Side-chain swaps in a nanobody against ribosomal protein bS6

The target was small ribosomal subunit protein bS6 from Candidatus Amesbacteria, or possibly one domain of it.

Target sequence: MTNKYDLTLVLNAEVKDEVKDKFVDKTEKVLKALDGSVVRTQDMGRKQLAYKIKNQSEGIYLNMQLEMPAASVIQLDKKLSVDKEVLRYLLVKVSE

Starting nanobody (VHH), numbered sequentially along the chain: EVQLVESGGGLVQAGGSLRLSCVASGIVDNFDYSAWYRQPPGNERDWVATIFQEGTAYADSVKGRFTVSRDNAKNTLYLQMNSLEPEDTATYYCWDNDNKIWGQGTLVTVSS

The two are predicted to dock like this:
């Protein structure tokens, strides 16, 4: 049984162009390995940050709707927390 | 224990405005990682807006019409909703990431 999750991210904007697309592709593969899927991605683009994060003044903002079993959430959370391209994230369970 | 209480919902005609409030009954870290979601009748809870310490983000369906903000002195997170449409009809919930909690929701009904 899968639950629905919402993931809001700020990604490292240091590398041009394809950071978002590669991150989305990687995330889709990770979710498949965790018996889940990426349902929808909203790309909000590159934005100025009000405060620097890891000496970055810009970030790439994404929102993703995810499905996965509850048991897989800890594994995804761990992968996001150590991903060098992820500056900030909120992973929220939205089903219940 | 921290609790979140949303208020400000109600019945409004299309084109109107509402301001929702989410008041924390305990200590939150200035709502630095918080969000608004909404659940339309018979549907799942959808993302509306997120506020980080470093900035804000909005769903495409509300961008330009809704503004998330906070008042740390009052332990309150706000959602200013302008140019409301019938499709905005939903129960609106706030989420605080530090405490991993939802509020109980406030109903917004937009009539045509």
């Amino acid at each position: 049984m899968t639950n629905k999750y919402d993931l809001t991210l700020v990604l490292n904007a240091e590398v041009k162009d394809e950071v978002k697309d590669k991150f989305v592709d990687k995330t889709e593969k990770v979710l498949k390995a965790l018996d889940g899927s990426v349902v929808r991605t909203q790309d909000m683009g590159r934005k100025q940050l009000a405060y620097k994060i890891k000496n970055q003044s810009e970030g790439i903002y994404l929102n993703m709707q995810l499905e996965m079993p509850a048991a897989s959430v800890i594994q995804l959370d761990k992968k996001l927390s150590v991903d060098k391209e992820v500056l900030r994230y909120l992973l929220v369970k939205v089903s219940e | 224990e921290v609790q979140l209480v949303e208020s400000g919902g109600g019945l409004v005609q299309a084109g109107g405005s509402l301001r929702l409030s989410c008041v924390a009954s305990g200590i939150v870290d200035n709502f630095d990682y918080s969000a608004w979601y909404r659940q339309p009748p018979g549907n799942e809870r959808d993302w509306v807006a997120t506020i980080f310490q470093e900035g804000t983000a909005y769903a495409d369906s509300v961008k330009g019409r809704f503004t998330v903000s906070r008042d740390n002195a009052k332990n309150t997170l706000y959602l200013q909703m302008n140019s409301l449409e019938p499709e905005d009809t939903a129960t609106y919930y706030c989420w605080d990431n530090d405490n991993k909690i939802w509020g109980q929701g406030t109903l917004v009904t937009v009539s045509s």

All structures and binding effects described here were computed, not measured.

In the first step, Gly55Asp was made in the binder's CDR2, and the predicted outcome was an improvement in binding. Gly55 had only grazed the target's Tyr61. Aspartate rested against a target loop at Leu49 and Ala50 and hydrogen-bonded to the Ala50 backbone, which probably helped anchor CDR2. Nearby contacts shifted too: the binder's Gln53 gained a hydrogen bond to the target's Arg88, while its Phe52 left the target's Tyr61. This design became the reference, the best so far, on which the next swap was made and judged.

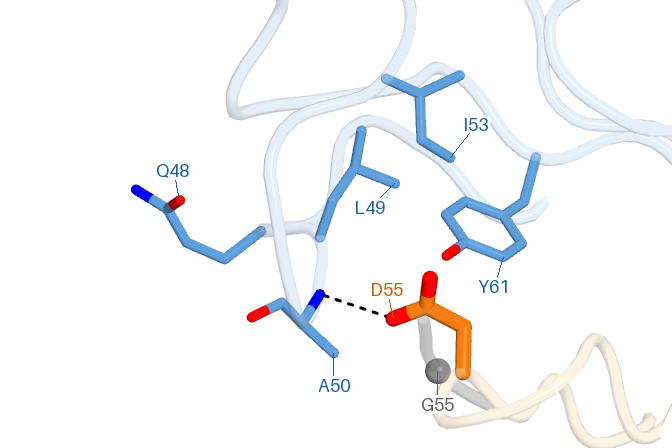
Gly55Asp near the target's Leu49, Ala50 and Tyr61, with the old side chain in gray, the new one in orange and target residues in blue. Dashes in these pictures mark polar contacts in a single prediction; a bond that most other predictions lack is treated as absent in the text.

Tyr33Arg, in CDR1, was evaluated next, and the result was a looser predicted binder than the reference. Tyr33 had lain against the target's Arg88 and Leu90 and hydrogen-bonded to Arg88. Arginine kept only a faint touch on Leu90. Losing the ring and bringing a positive charge near Arg88 could both have contributed, and the swap was dropped.

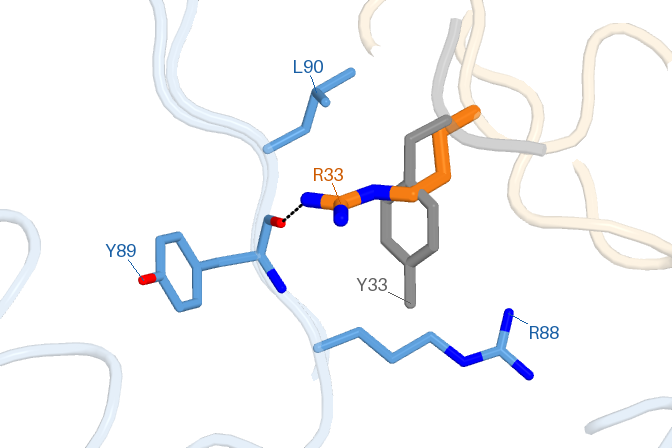
Tyr33Arg beside the target's Arg88, Tyr89 and Leu90.

When it came to Asp55Glu, modelled binding got much worse. No reliable pose emerged, so the new contacts could not be read. Glutamate has the same charge as aspartate but one more carbon, which may have carried its carboxylate past the backbone of the target's Ala50. Asp55 stayed.

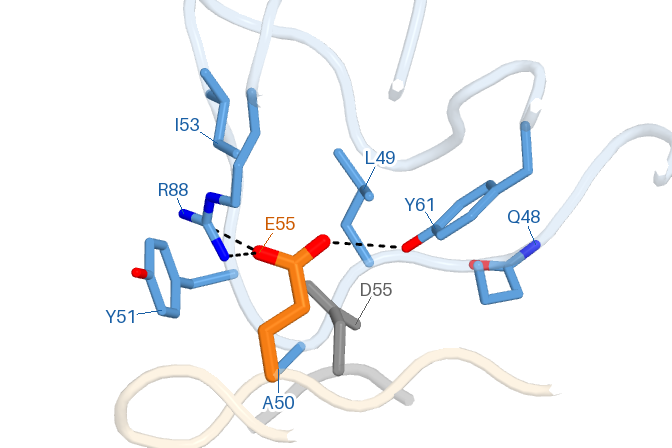
Asp55Glu with the target's Leu49, Ala50, Tyr51 and Tyr61.

Predicted affinity after Ser34Arg, in CDR1, stood far below that of the reference. Ser34 had scarcely reached the target's Leu90, and the variant could not be placed on the target with confidence. So slight a contact did not explain the loss, though a long, charged side chain may have fitted poorly within the nanobody itself. The swap was discarded.

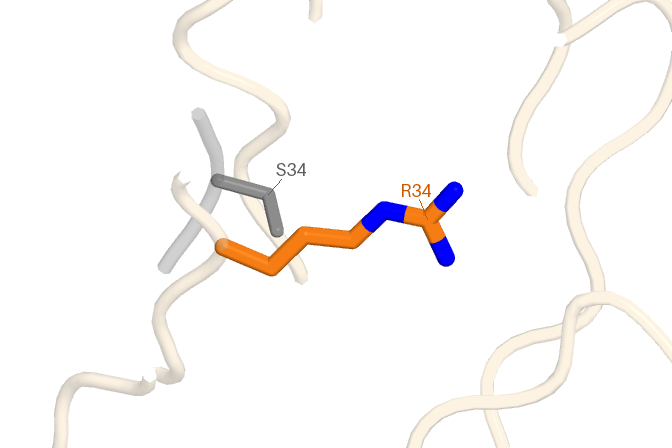
Ser34Arg, with no target residue close enough to be drawn.

The binder with Ala35Trp, also in CDR1, was a much weaker predicted hit than the reference. Ala35 had only brushed the target's Leu90, and with tryptophan the model found no trustworthy pose. The large double ring probably needed more room than this position offered, and alanine was kept.

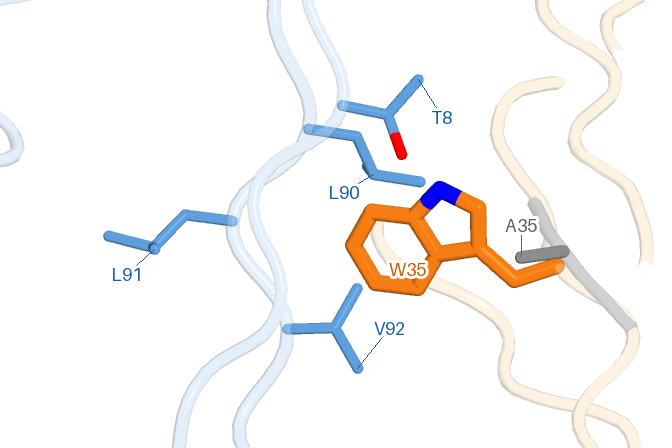
Ala35Trp, laid onto the earlier design's pose, near the target's Thr8, Leu90 and Val92.

The model estimated that Ser34Thr greatly diminished binding. Threonine made no consistent contact with the target, and the binder's Thr50 lost its packing against the target's Thr8 and Leu90. Since even one added methyl group was poorly tolerated, position 34 may have mattered indirectly, by supporting the shape of the binding face. Serine remained.

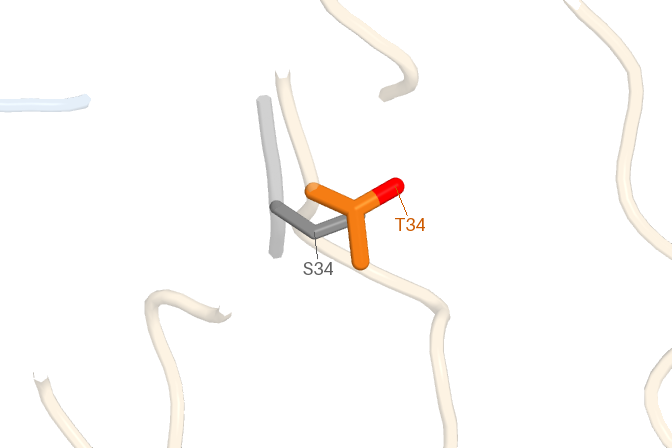
Ser34Thr, with no target residue near enough to appear.

The next step made the swap Phe52Tyr in CDR2, and the predicted outcome was a decline in binding. Phe52 had nestled among the target's Thr8, Val10, Arg88, Tyr89 and Leu90, whereas tyrosine held on to Arg88 alone. The binder's Gln53 also lost its hydrogen bond to that arginine. A hydroxyl is costly to bury without a partner, and it may have pushed the ring off this largely nonpolar patch. The reference was unchanged.

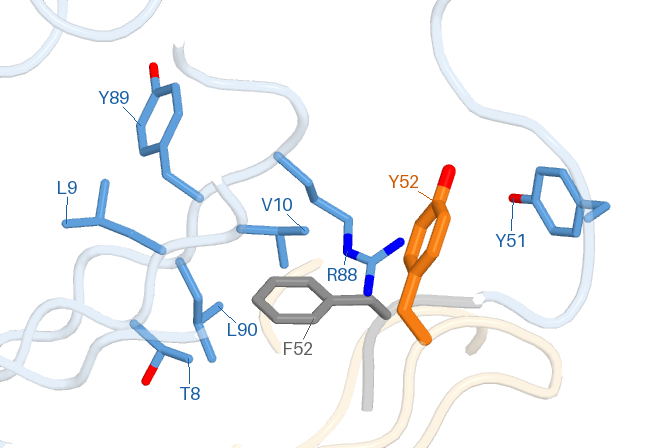
Phe52Tyr among the target's Thr8, Val10, Arg88, Tyr89 and Leu90.

Ala57Gly, further along CDR2, gave a far looser predicted binder than the reference. The alanine methyl had sat against the target's Met44 and Tyr61, and without it there was no dependable pose. Glycine removes nonpolar surface and makes the backbone more flexible, and either effect could have been responsible. It was not adopted.

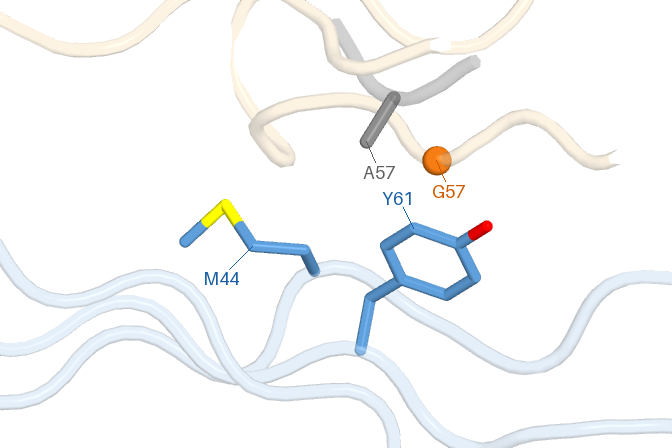
Ala57Gly next to the target's Met44 and Tyr61.

As for Ala35Val, predicted binding stayed about where it was. Valine, like alanine, just skimmed the target's Leu90. Elsewhere some contacts formed, such as the binder's Trp47 with the target's Gln42, and others lapsed, such as the binder's Thr50 with Leu90. The position seemed to have room for a modest increase in size without rewarding it, so the reference kept alanine.

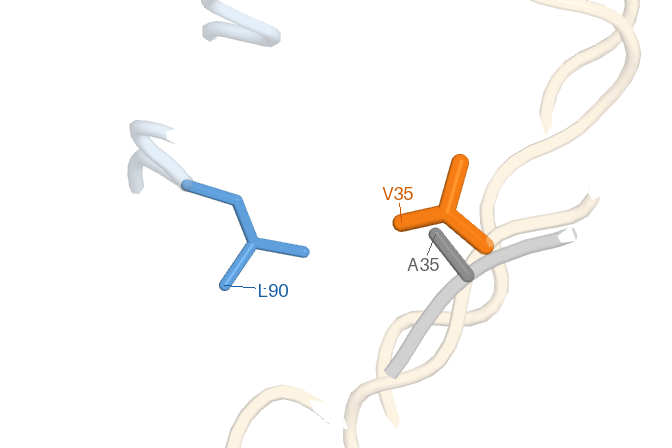
Ala35Val near the target's Leu90.

After Tyr33Leu, computed affinity stood far below that of the reference, and the binder had no convincing placement. Leucine is hydrophobic, but it offers neither the flat ring nor the hydroxyl with which tyrosine had met the target's Arg88 and Leu90. Nonpolar character alone was apparently insufficient, and the swap was set aside.

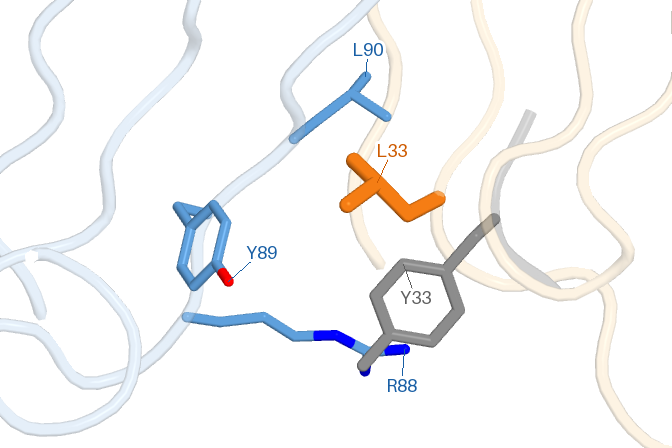
Tyr33Leu by the target's Arg88, Tyr89 and Leu90.

With Asp55Ser, the binder was a much weaker predicted hit than the reference, and its pose was too uncertain to interpret. Serine can form hydrogen bonds, but it is shorter than aspartate and uncharged. Taken with the glycine and glutamate results, this suggested that both the reach and the carboxylate of aspartate suited the target loop around Ala50. Asp55 was retained.

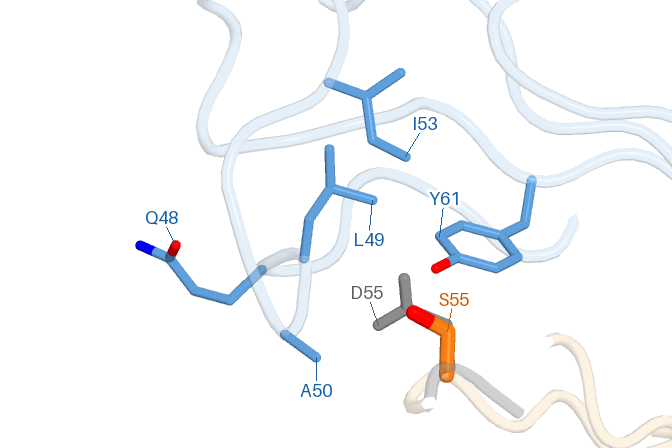
Asp55Ser, laid onto the earlier design's pose, near the target's Leu49, Ala50 and Tyr61.

By the model's estimate, Ala57Val boosted binding. Valine met the same target residues as alanine, Met44 and Tyr61, so no new partner accounted for the gain. Its two extra carbons plausibly covered that hydrophobic surface more fully, in keeping with the rising order of glycine, alanine and valine. The design with Asp55 and Val57 became the reference.

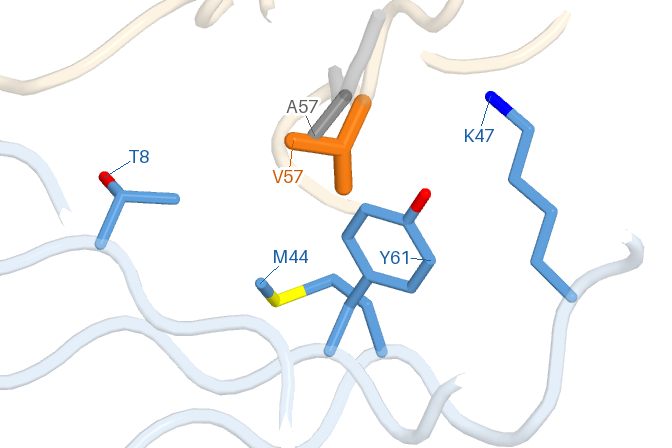
Ala57Val with the target's Thr8, Met44, Lys47 and Tyr61.

Val57Pro was then made in this binder, and the outcome was a decline in predicted binding. Proline still touched the target's Tyr61 but no longer reached Met44. Its side chain curls back onto the backbone and restricts it, which probably made it less able than valine to span both residues. Val57 stayed.

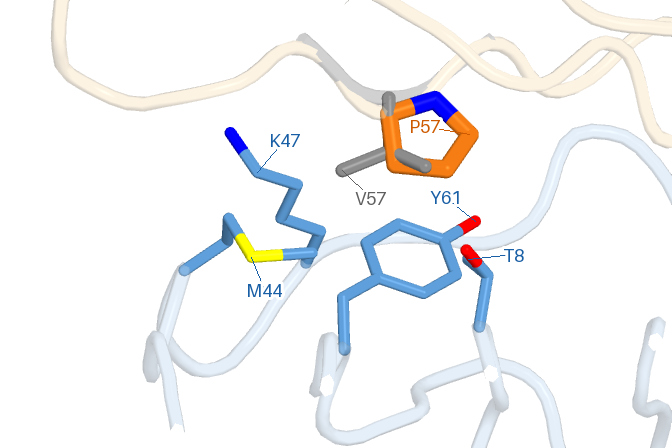
Val57Pro with the target's Met44, Lys47 and Tyr61.

The swap evaluated next was Tyr33Phe, and it gave a tighter predicted binder than the reference. In the reference's pose, Tyr33 now touched only the target's Leu90, without its earlier hydrogen bond. Phenylalanine lay against Arg88, Tyr89 and Leu90, so shedding the hydroxyl may have let the ring settle more closely along that strand. The binder's Asp32 also gained packing and a hydrogen bond with the target's Tyr51, although its Thr50 and Phe52 lost contact with the target's Thr8. Phe33 joined Asp55 and Val57 in the new reference.

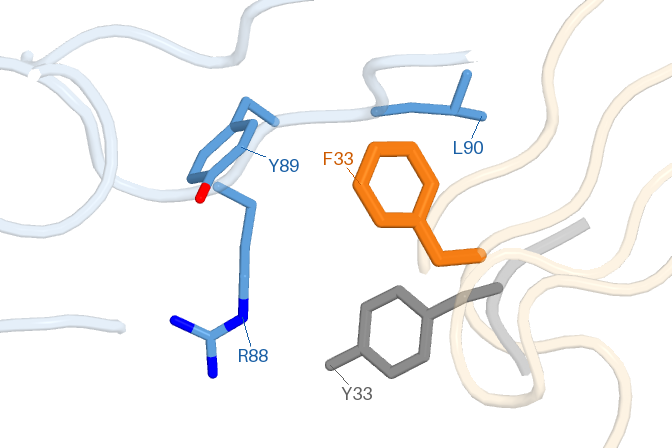
Tyr33Phe against the target's Arg88, Tyr89 and Leu90.

When it came to Phe33Ile, predicted binding got much worse. Isoleucine reached the target's Leu90 but not Arg88 or Tyr89, and the binder's Asp32 let go of the target's Tyr51. Some contacts with the target's Thr8 returned, evidently without compensating. With arginine and leucine also faring poorly here, the likely preference was for a flat aromatic ring, and Phe33 was kept.

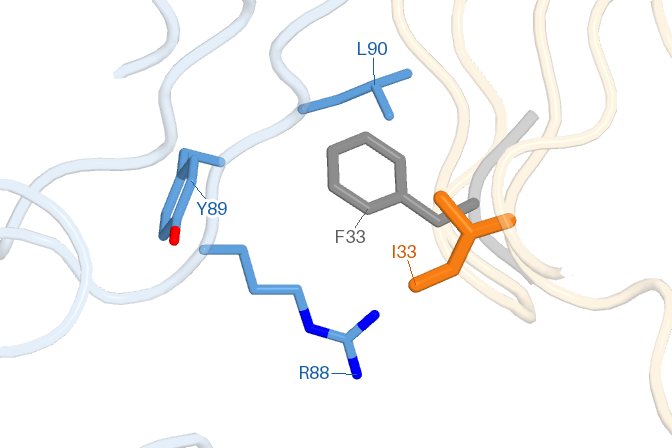
Phe33Ile alongside the target's Arg88, Tyr89 and Leu90.

Modelled affinity after Asn97Met, in CDR3, stood far below that of the reference. Asn97 had both leaned on the target's Leu90 and hydrogen-bonded to the backbone of Tyr89. Methionine preserved the packing but had no amide to make that bond, a likely part of the cost. Hydrogen bonds from the binder's Tyr58 backbone and Asp60 to the target's Gln42 disappeared as well. The swap was dropped.

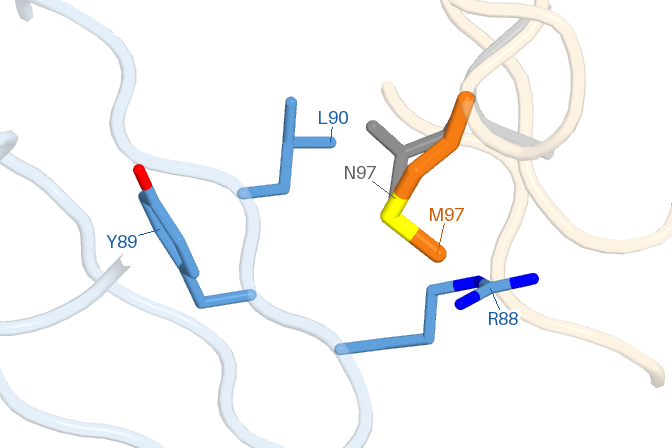
Asn97Met near the target's Arg88, Tyr89 and Leu90, with the old binder laid onto the new pose.

The binder with Phe52Leu was a far weaker predicted hit than the reference. By this step Phe52 sat among the target's Val10, Leu49, Ile53, Tyr61 and Arg88. Leucine lost all of these and touched Leu90 instead, while the binder's Asp32 parted from the target's Tyr51. Together with the tyrosine result, this pointed to a site that favored a full ring with no polar tip. Phenylalanine remained.

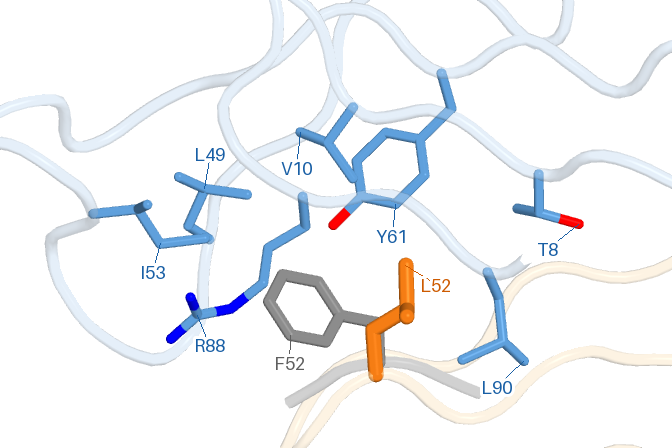
Phe52Leu among the target's Val10, Leu49, Ile53, Tyr61, Arg88 and Leu90.

The model estimated that Glu54Leu, in CDR2, sharply diminished binding. Both side chains rested on the target's Ala50, so the direct contacts did not explain the drop. The salt bridge that Glu54 had made with the target's Arg88 in the starting design was already absent from the reference. The neighboring binder residue Asp55, which by now packed against and hydrogen-bonded to the target's Tyr61, lost both interactions, hinting at a disturbed loop. Glu54 was kept.

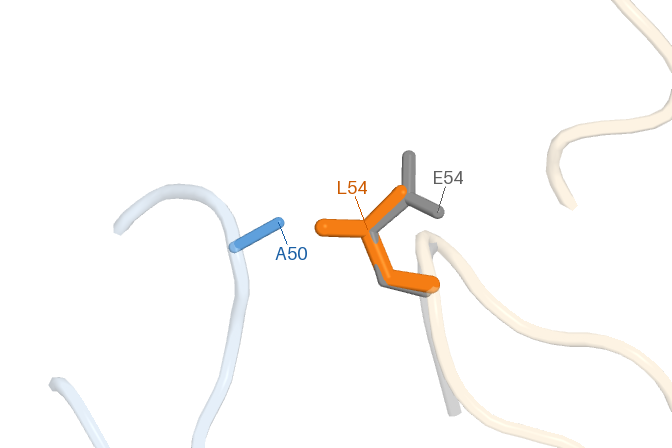
Glu54Leu next to the target's Ala50.

Another change, Trp95Tyr, was made in CDR3, and the predicted outcome was essentially no change in binding. Tyrosine lay on the target's Leu90 and Val92 just as tryptophan had. Either aromatic side chain seemed able to cover these hydrophobic residues, and the reference retained Trp95.

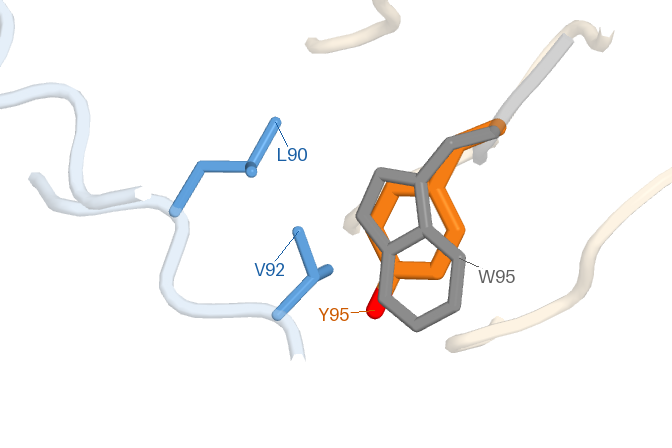
Trp95Tyr over the target's Leu90 and Val92.

The best design overall carried Tyr33Phe, Gly55Asp and Ala57Val. It was predicted to bind far better than the starting nanobody, with a confidently modelled interface.

Final sequence: EVQLVESGGGLVQAGGSLRLSCVASGIVDNFDFSAWYRQPPGNERDWVATIFQEDTVYADSVKGRFTVSRDNAKNTLYLQMNSLEPEDTATYYCWDNDNKIWGQGTLVTVSS

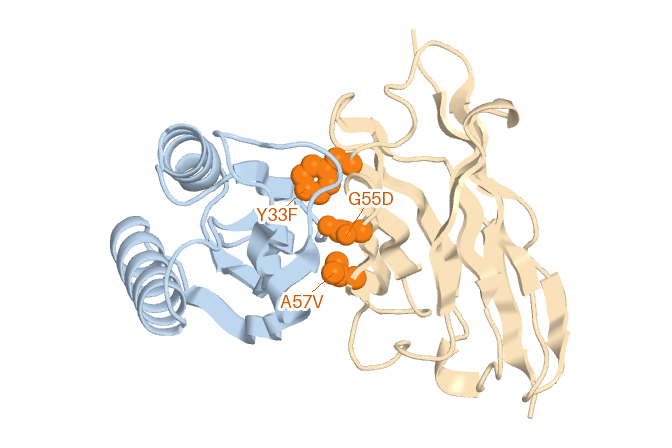
The whole final complex, with the target in pale blue, the binder in pale orange and the side chains that differ from the start as orange spheres.

Against this target, the predictions favored a binder that covered the nonpolar face of the strands with closely fitted side chains. Phenylalanine was preferred at binder position 33, against the target's Arg88, Tyr89 and Leu90, and at 52, among the target's Val10, Leu49, Ile53, Tyr61 and Arg88. At binder position 57, valine best suited the target's Met44 and Tyr61, while either tryptophan or tyrosine served at 95, over the target's Leu90 and Val92.

The favored polar residues were Asp55, which in the final model hydrogen-bonded to the target's Tyr61 and lay against Lys47, and Asn97, which bonded to the target's Tyr89 backbone. Glu54 and Ser34 were worth keeping for less clear reasons. Other binder residues supported the interface but were never varied, including Asp32 and Gln53 at the target's Tyr51, Tyr37 and Trp47 at its Asp6, and Glu44 in a salt bridge with its Lys4.

The predictions argued against replacing the rings at binder positions 33 and 52 with aliphatic side chains, adding a hydroxyl to either ring, or placing arginine at 33. They also disfavored enlarging Ser34, going as large as tryptophan at 35, lengthening or shortening Asp55, putting glycine or proline at 57, and trading Glu54 or Asn97 for the hydrophobic residues tried there.